Client: A tryptophan on one of the target's strands stands out at this site, with a second tryptophan and a greasy helix nearby. The target is the bacteriophage T5 Orf172 DNA-binding domain-containing protein from Rhodocollybia butyracea, possibly just one domain of it.

Target sequence: MSRRPNNILRRLFNRRRRRPTSAADGTGVIYIIRERVLANGCWVLKIGMTKNLGRRMKEHRRNCPNLNRRLWRFKGVGFRRRVEALFHLAVESICVDRPRTSCPFCHRRHLEIFVLTPHQILNGLLPLFARLS

Starting nanobody: QVQLVESGGGLVQAGGSLRLSCAASGYTGILQVMGWFRQAPGKEREGVAAMFIGDGSTLYADSVKGRFTISRDKGKNTVYLQMDSLKPEDTATYYCAALIQYPSGRVEFHWGQGTQVTVSS

This is the structural model for those sequences.
């Protein structure tokens, strides 16, 4: 399953944005892990959400032996589920691909994986990440 | 009170070199990224090069890869952009940028005032 068309992503983003905030959707952390850098220079990123970053990073290390993995960026946010959902749609709209293939190290299908060029990271991802709240 | 102080811009002939520098000060958070953006007249500001302070990794726009090199002083919050084999299309105002994460979790871009680079044919 690959990156969806931008007209669909814009509709999904607007629908999700209009959904009322929930009292059950509390604060948390949005994080970006660099899984690896491809030969063509693209970065493979995992973008996730957690209430406890330290515990989540230990879980990722335990569940997947990929030594290239690096916690790259993280940020505290309100309404962590809403922010993650909107951020995933925004990043998908600017990325090269959103693959859903199995990881060669742990054999699980990694969700929340995005492939971006250096230009997309500099001009797209970093400004989007800076605006999360 | 965040201050980014740029220097090193100027006029140079095509094929020449320039070295930009940027020193960051006056912030209370964690400096996560330092880098360079540029804006030519009538165009949008675009990312040129960045260094991620935590792991030292670098990114370059395709148009400058192999010609420009970002580097950093060890132990200081100063980055440099070595620009070699300059072309007229590199003419722009070059802005230092820093991405800083504050204790609140807030992450903000901060910009320098810009320094002009003009490459003549």
């Amino acid at each position: 399953m690959s990156r969806r068309p931008n007209n669909i992503l814009r509709r999904l983003f607007n629908r999700r944005r209009r959904r009322p905030t929930s009292a059950a959707d509390g604060t948390g952390v949005i994080y970006i892990i660099r899984e690896r850098v491809l030969a063509n220079g693209c970065w493979v990123l995992k973008i996730g959400m957690t209430k406890n970053l330290g515990r989540r990073m230990k879980e990722h290390r335990r569940n997947c032996p990929n030594l290239n993995r690096r916690l790259w960026r993280f940020k505290g946010v309100g309404f962590r589920r809403r922010v993650e959902a909107l951020f995933h749609l925004a990043v998908e709209s600017i990325c090269v691909d959103r693959p859903r293939t199995s990881c060669p190290f742990c054999h699980r299908r990694h969700l929340e994986i995005f492939v971006l060029t250096p230009h997309q990271i500099l001009n797209g991802l970093l400004p989007l990440f800076a605006r999360l709240s | 009170q965040v201050q980014l102080v740029e220097s090193g811009g100027g006029l140079v002939q095509a094929g020449g070199s320039l070295r930009l520098s940027c020193a960051a000060s006056g912030y209370t958070g964690i400096l996560q990224v330092m880098g360079w953006f540029r804006q030519a007249p009538g165009k949008e500001r675009e990312g040129v090069a960045a260094m991620f302070i935590g792991d030292g990794s670098t990114l370059y726009a395709d148009s400058v890869k192999g010609r420009f090199t970002i580097s950093r002083d060890k132990g200081k919050n100063t980055v440099y952009l070595q620009m070699d084999s300059l072309k007229p299309e590199d003419t722009a105002t070059y802005y230092c940028a820093a991405l800083i994460q504050y204790p609140s979790g807030r992450v903000e871009f901060h910009w320098g005032q810009g320094t002009q680079v003009t490459v003549s044919s």

What does the nanobody hold on to?

Consultant: The structures and binding effects here are all computed, and none is measured. Numbering runs sequentially along each chain, with no antibody scheme. The nanobody's CDR2 covers the target's W43 and W72 and one end of the helix, while CDR3 reaches the other end, around A130. This design begins as the running best.

Client: Does F52→W/Q101→I/R106→W bring about stronger predicted binding?

Consultant: No, predicted binding weakens sharply. The binder's F52 in CDR2 rests against target W72, R73 and L126. In CDR3, Q101 only grazes the target and R106 makes no lasting contact. The variant has no reliable placement, so crowding by the larger ring at 52 is only a guess.

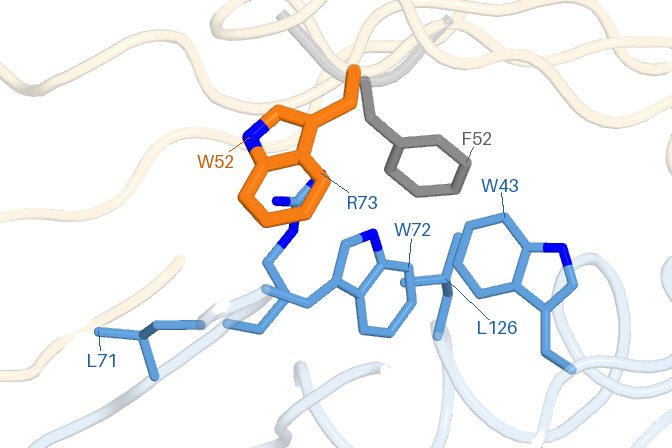
F52→W laid onto the earlier pose near target W43, W72, R73 and L126, with the old side chain gray, the new one orange and target residues blue. Dashes in these pictures mark polar contacts in a single prediction; the text counts only contacts that most of the models share.

Client: What happens to predicted binding when the binder carries F52→W/Q101→M?

Consultant: It probably deteriorates a great deal, again without a dependable pose. R106 is untouched this time, so its replacement is not needed for the loss. Either the tryptophan or the methionine could be responsible.

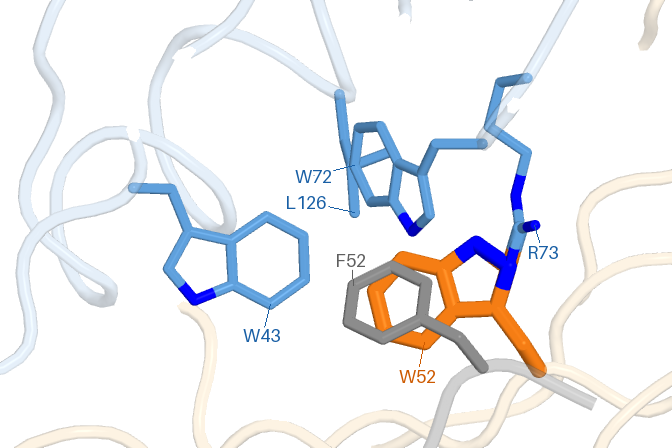
F52→W beside target W43, W72, R73 and L126.

Client: Is F52→A/L99→V expected to bind less well than the running best?

Consultant: Yes, far weaker binding is predicted. Alanine removes the ring that meets target W72, and valine shortens a CDR3 leucine that only just reaches target L126 and A130. No convincing complex emerges, perhaps because too little hydrophobic surface remains.

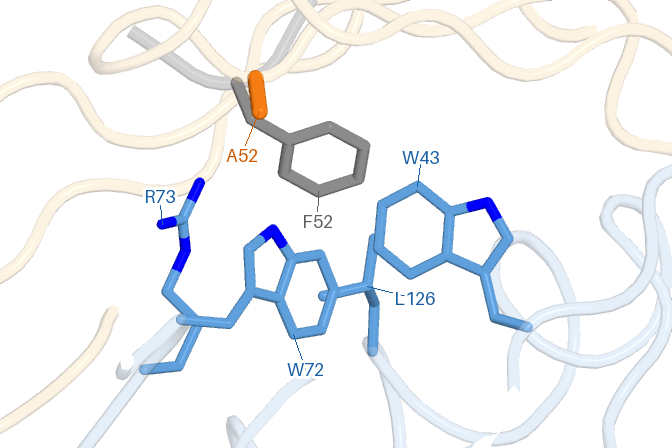
F52→A with target W43, W72, R73 and L126.

Client: Could F52→L/D55→Y/F109→Y cost the binder some of its predicted grip?

Consultant: Yes, the predicted grip loosens, though less drastically, and the pose is uncertain. Leucine lacks the flat ring at 52, and D55 has no steady contact to lose. Tyrosine adds a hydroxyl to CDR3's F109, which lies on the target's nonpolar L126, P127 and A130.

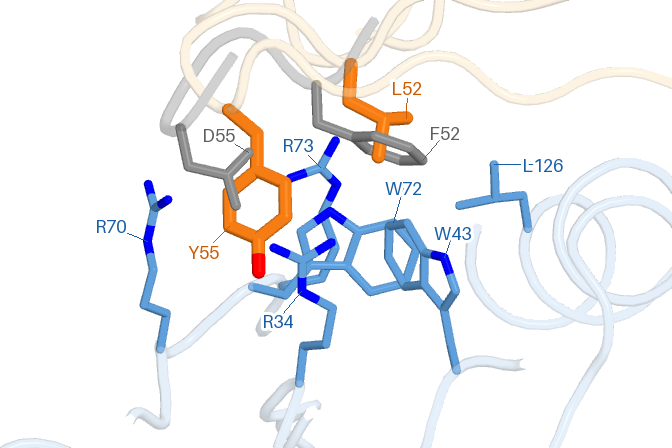
F52→L and D55→Y among target R34, W43, R70, W72, R73 and L126.

Client: Does L59→Y/L99→Y strengthen modelled binding?

Consultant: No, modelled binding weakens greatly. The binder's L59 in CDR2 nestles among target W43, P118, I121 and L122, a hydrophobic cluster that suits leucine. Tyrosine may be too bulky there or at 99, but no trustworthy pose shows which.

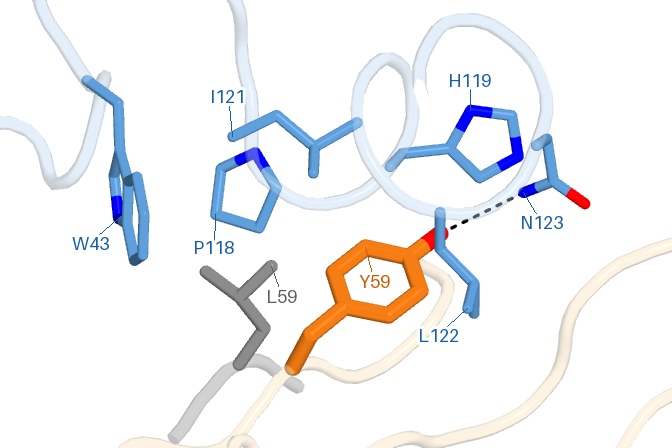
L59→Y by target W43, P118, H119, I121, L122 and N123.

Client: What happens with L59→F/G105→E?

Consultant: Binding is predicted to deteriorate steeply, and the placement is unresolved. Phenylalanine keeps 59 nonpolar, so shape may matter as well as greasiness. However, glutamate also adds bulk and charge where CDR3's G105 skims target K75 and G76.

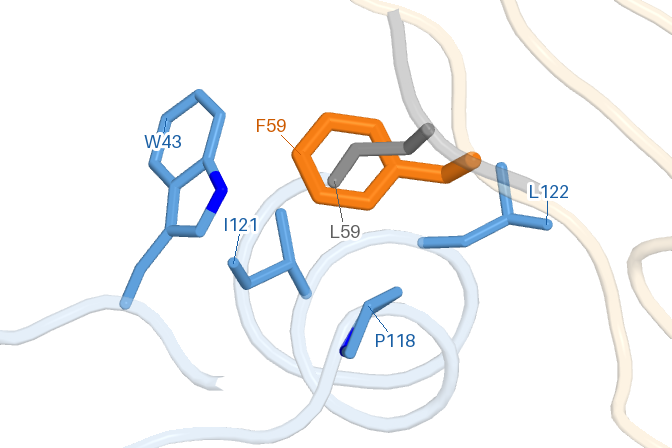
L59→F against target W43, P118, I121 and L122.

Client: Is weaker binding expected from V33→Y/D55→S/F109→V?

Consultant: Yes, much weaker binding is expected, with no settled pose. V33 in CDR1 only brushes target R73, and tyrosine needs far more room. Valine at 109 may fall short of target L126 and P127. The starting design remains the running best.

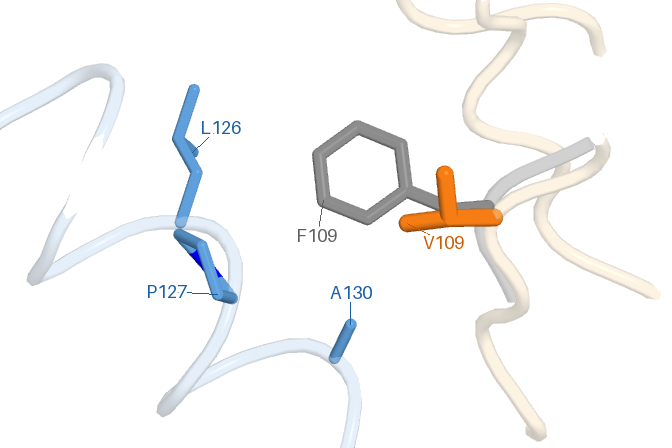
F109→V opposite target L126, P127 and A130.

Client: Could Q32→F/Q101→S/V107→I cost the binder some of its modelled grip?

Consultant: No, the predicted grip tightens greatly. In CDR1, Q32 has a backbone-mediated hydrogen bond to target R73, whereas F32 lies against target F74 and F129. I107 reaches those same rings, keeps valine's contact with K75, leaves A130 and gains a backbone-mediated hydrogen bond to target S133. S101 hydrogen-bonds to the backbone of target F74, which glutamine merely grazes.

The binder's V33 and L99 also settle onto target L126. Burying the two target rings plausibly helps, though no single replacement can take the credit. All three carry forward into the new running best.

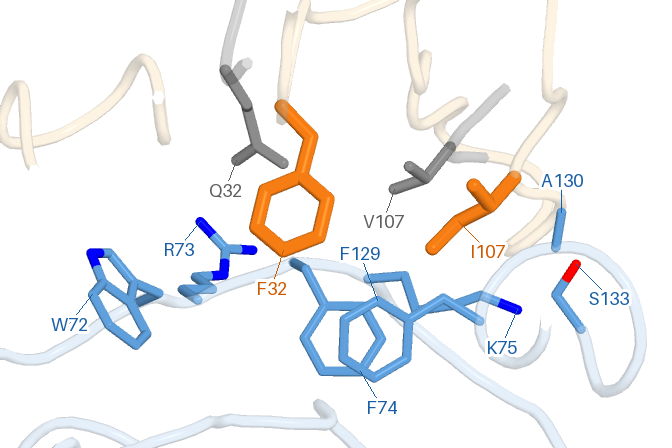
V107→I and Q32→F around target W72, R73, F74, K75, F129, A130 and S133.

Client: Does A50→S/S57→D bring about stronger computed binding than this running best?

Consultant: No, computed binding falls sharply and the pose becomes unreliable. Both CDR2 residues make only light contact, A50 with target L122 and L126, and S57 with target R34 and W72. Aspartate near arginine sounds attractive, but a hydroxyl beside two leucines may be costly.

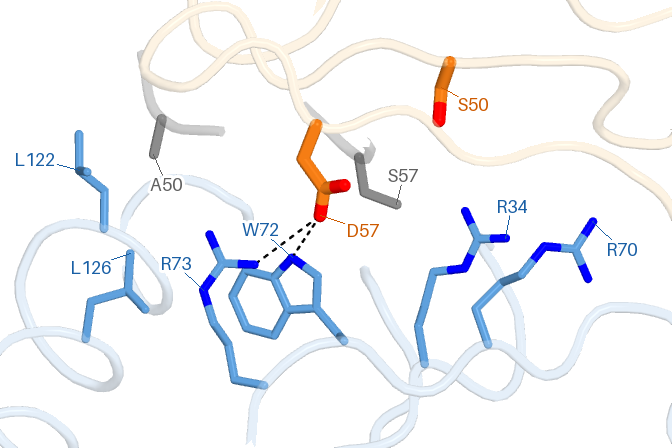
S57→D and A50→S near target R34, R70, W72, R73, L122 and L126.

Client: What happens when the binder carries F32→K/I107→V/F109→Y?

Consultant: Modelled binding deteriorates badly, with no credible placement. Lysine puts a charge where F32 meets target F74 and F129, and valine trims the other side chain covering them. Tyrosine again brings a polar group toward the helix. Any of these could contribute.

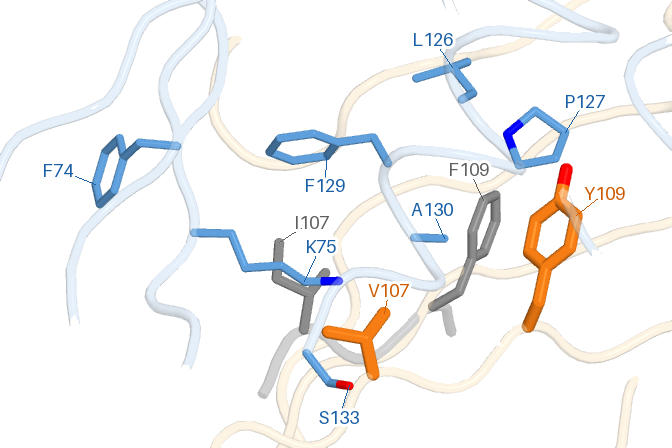
I107→V and F109→Y with target F74, K75, L126, P127, F129, A130 and S133.

Client: Is A50→S/S57→N/G105→A predicted to bind less well?

Consultant: Yes, far weaker binding is predicted, and the pose is doubtful. Position 57 is neutral this time, which leaves serine at 50 as a shared suspect. Alanine could also restrict the loop where G105 passes target K75, G76 and S133. Such faint contacts do not explain so large a drop.

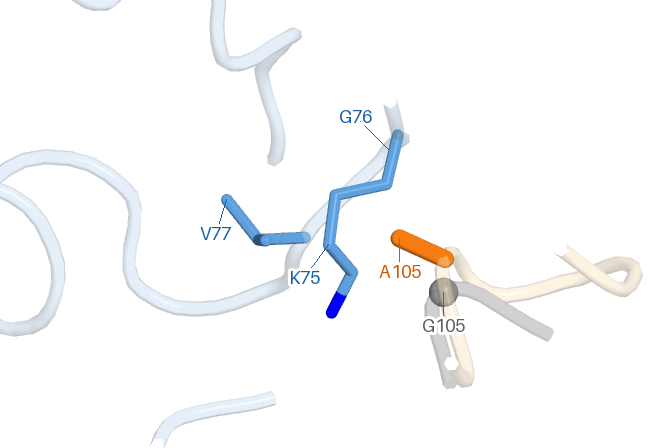
G105→A laid onto the earlier pose beside target K75, G76 and V77.

Client: Could G105→Y/F109→W loosen the computed grip?

Consultant: Yes, the predicted grip loosens greatly, despite new contacts. Y105 presses against target V29, F74, K75 and G76, with a hydrogen bond between its backbone and that of G76. The binder's D62 also picks up target H119. But W109 meets A130 in place of L126 and P127, and the binder's V33 and L99 both lose L126. Uncovering that leucine seems to outweigh the gains.

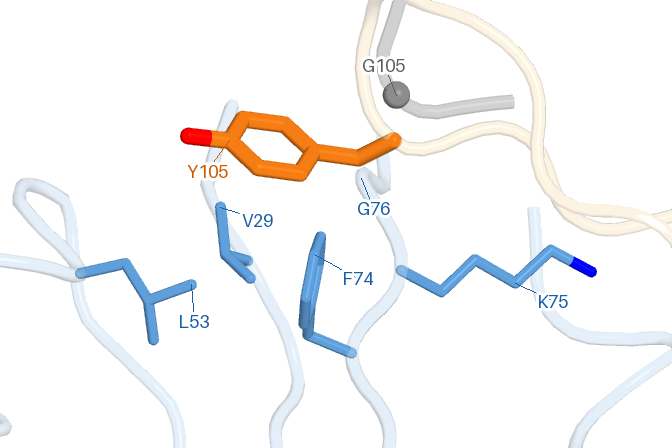
G105→Y, with the old binder laid onto the new pose, near target V29, L53, F74, K75 and G76.

Client: Does F32→I/L59→W bring about stronger predicted binding?

Consultant: No, predicted binding is much weaker, without a secure pose. Isoleucine gives up the aromatic contact with target F74 and F129. Tryptophan probably overfills the space leucine occupies beside target W43, although the two effects cannot be separated.

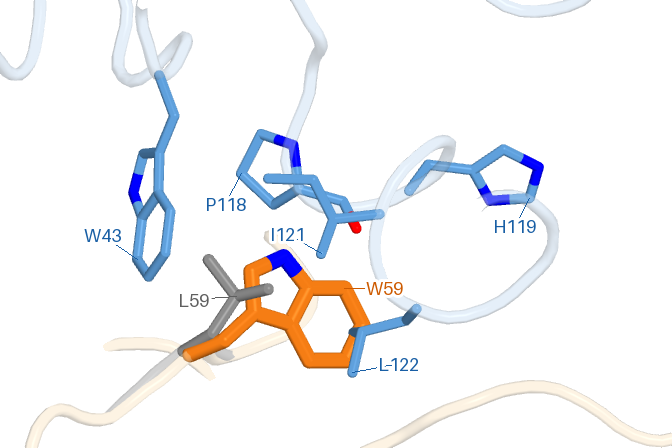
L59→W laid onto the earlier pose among target W43, P118, H119, I121 and L122.

Client: What happens with E108→V/F109→M?

Consultant: Binding is predicted to improve. M109 keeps phenylalanine's contacts with target L126 and P127, and its flexible chain may fit the helix more easily. E108 has no steady partner, while valine removes its charge and lightly touches target A130. The binder's S101 now hydrogen-bonds to the backbone of target K75, and I107 loses its contact with that lysine. Either replacement could drive the gain, and both join the running best.

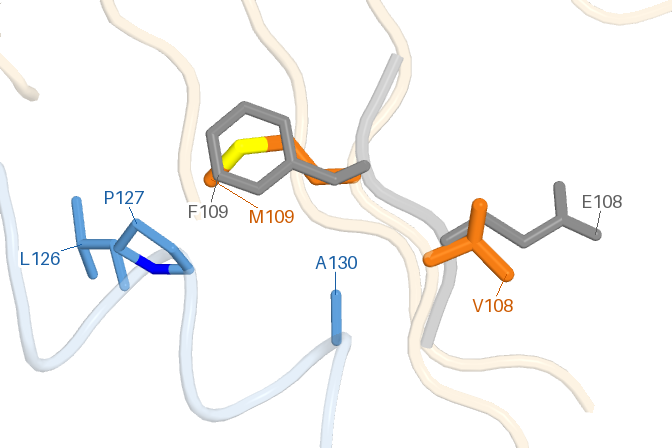
F109→M and E108→V along target L126, P127 and A130.

Client: Is L99→T/S101→R/M109→T expected to bind less well?

Consultant: Yes, much weaker binding is expected, with no firm placement. The threonines are shorter and more polar than L99, which covers target L126 and F129, and M109, which covers L126 and P127. Arginine may also be too large where serine bonds to the target backbone.

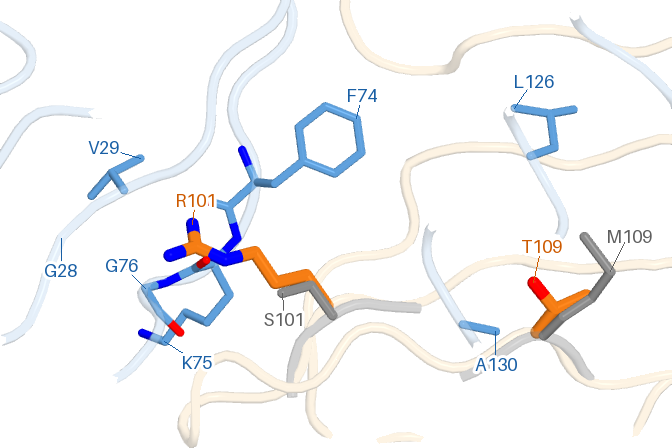
S101→R and M109→T laid onto the earlier pose near target G28, V29, F74, K75, G76, L126 and A130.

Client: Could T58→W/L59→D cost some of the modelled grip?

Consultant: Yes, the predicted grip loosens severely, and the pose is indeterminate. T58 only grazes target W43, and tryptophan adds considerable bulk there. Aspartate brings a charge into the hydrophobic cluster around L59, where it would probably be expensive to bury.

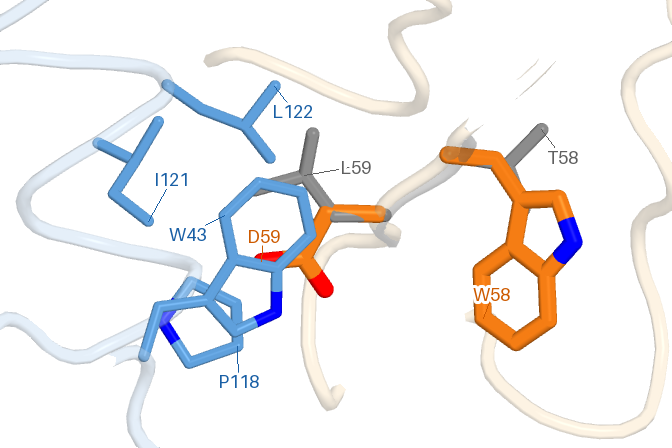
L59→D and T58→W laid onto the earlier pose beside target W43, P118, I121 and L122.

Client: Which design comes out best overall?

Consultant: The one carrying Q32→F/Q101→S/V107→I/E108→V/F109→M. It is predicted to bind far better than the start, and its modelled interface is well defined.

Final sequence: QVQLVESGGGLVQAGGSLRLSCAASGYTGILFVMGWFRQAPGKEREGVAAMFIGDGSTLYADSVKGRFTISRDKGKNTVYLQMDSLKPEDTATYYCAALISYPSGRIVMHWGQGTQVTVSS

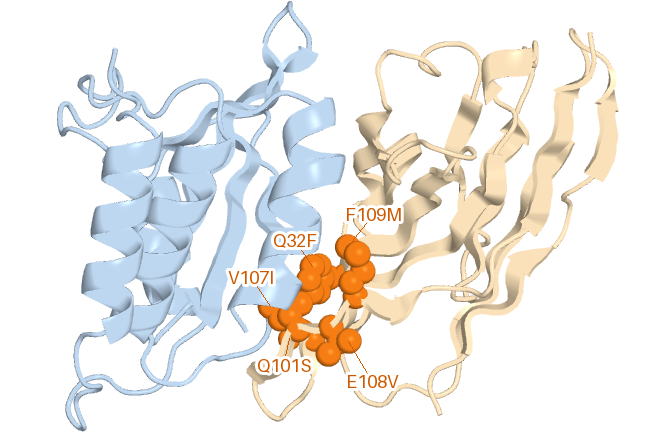
The whole final complex, with the target pale blue, the binder pale orange and the side chains that differ from the start as orange spheres.

Client: So what does this target want from a binder?

Consultant: The predictions favor broad, closely fitted hydrophobic cover. Target L126 is met by the binder's V33, L99 and M109, and the F74 and F129 patch by an aromatic F32 and the aliphatic I107 and L99. In CDR2, they favor phenylalanine at 52 against the two target tryptophans, and leucine at 59 among target W43, P118, I121 and L122. Framework F37 adds cover on L122.

Hydrogen bonds complete the fit, from the binder's small S101 to the backbone of target K75 and from D55 to target W72. Backbone-mediated bonds also link binder G47 to target N123 and binder I107 to target S133.

The predictions disfavor variants with rings or charge at 59, substitutes for F52, polar groups at 50, 99 or 109, or a side chain at 105, and extra contacts that come at the expense of target L126. Every trial combines replacements, so each single-position preference remains an inference.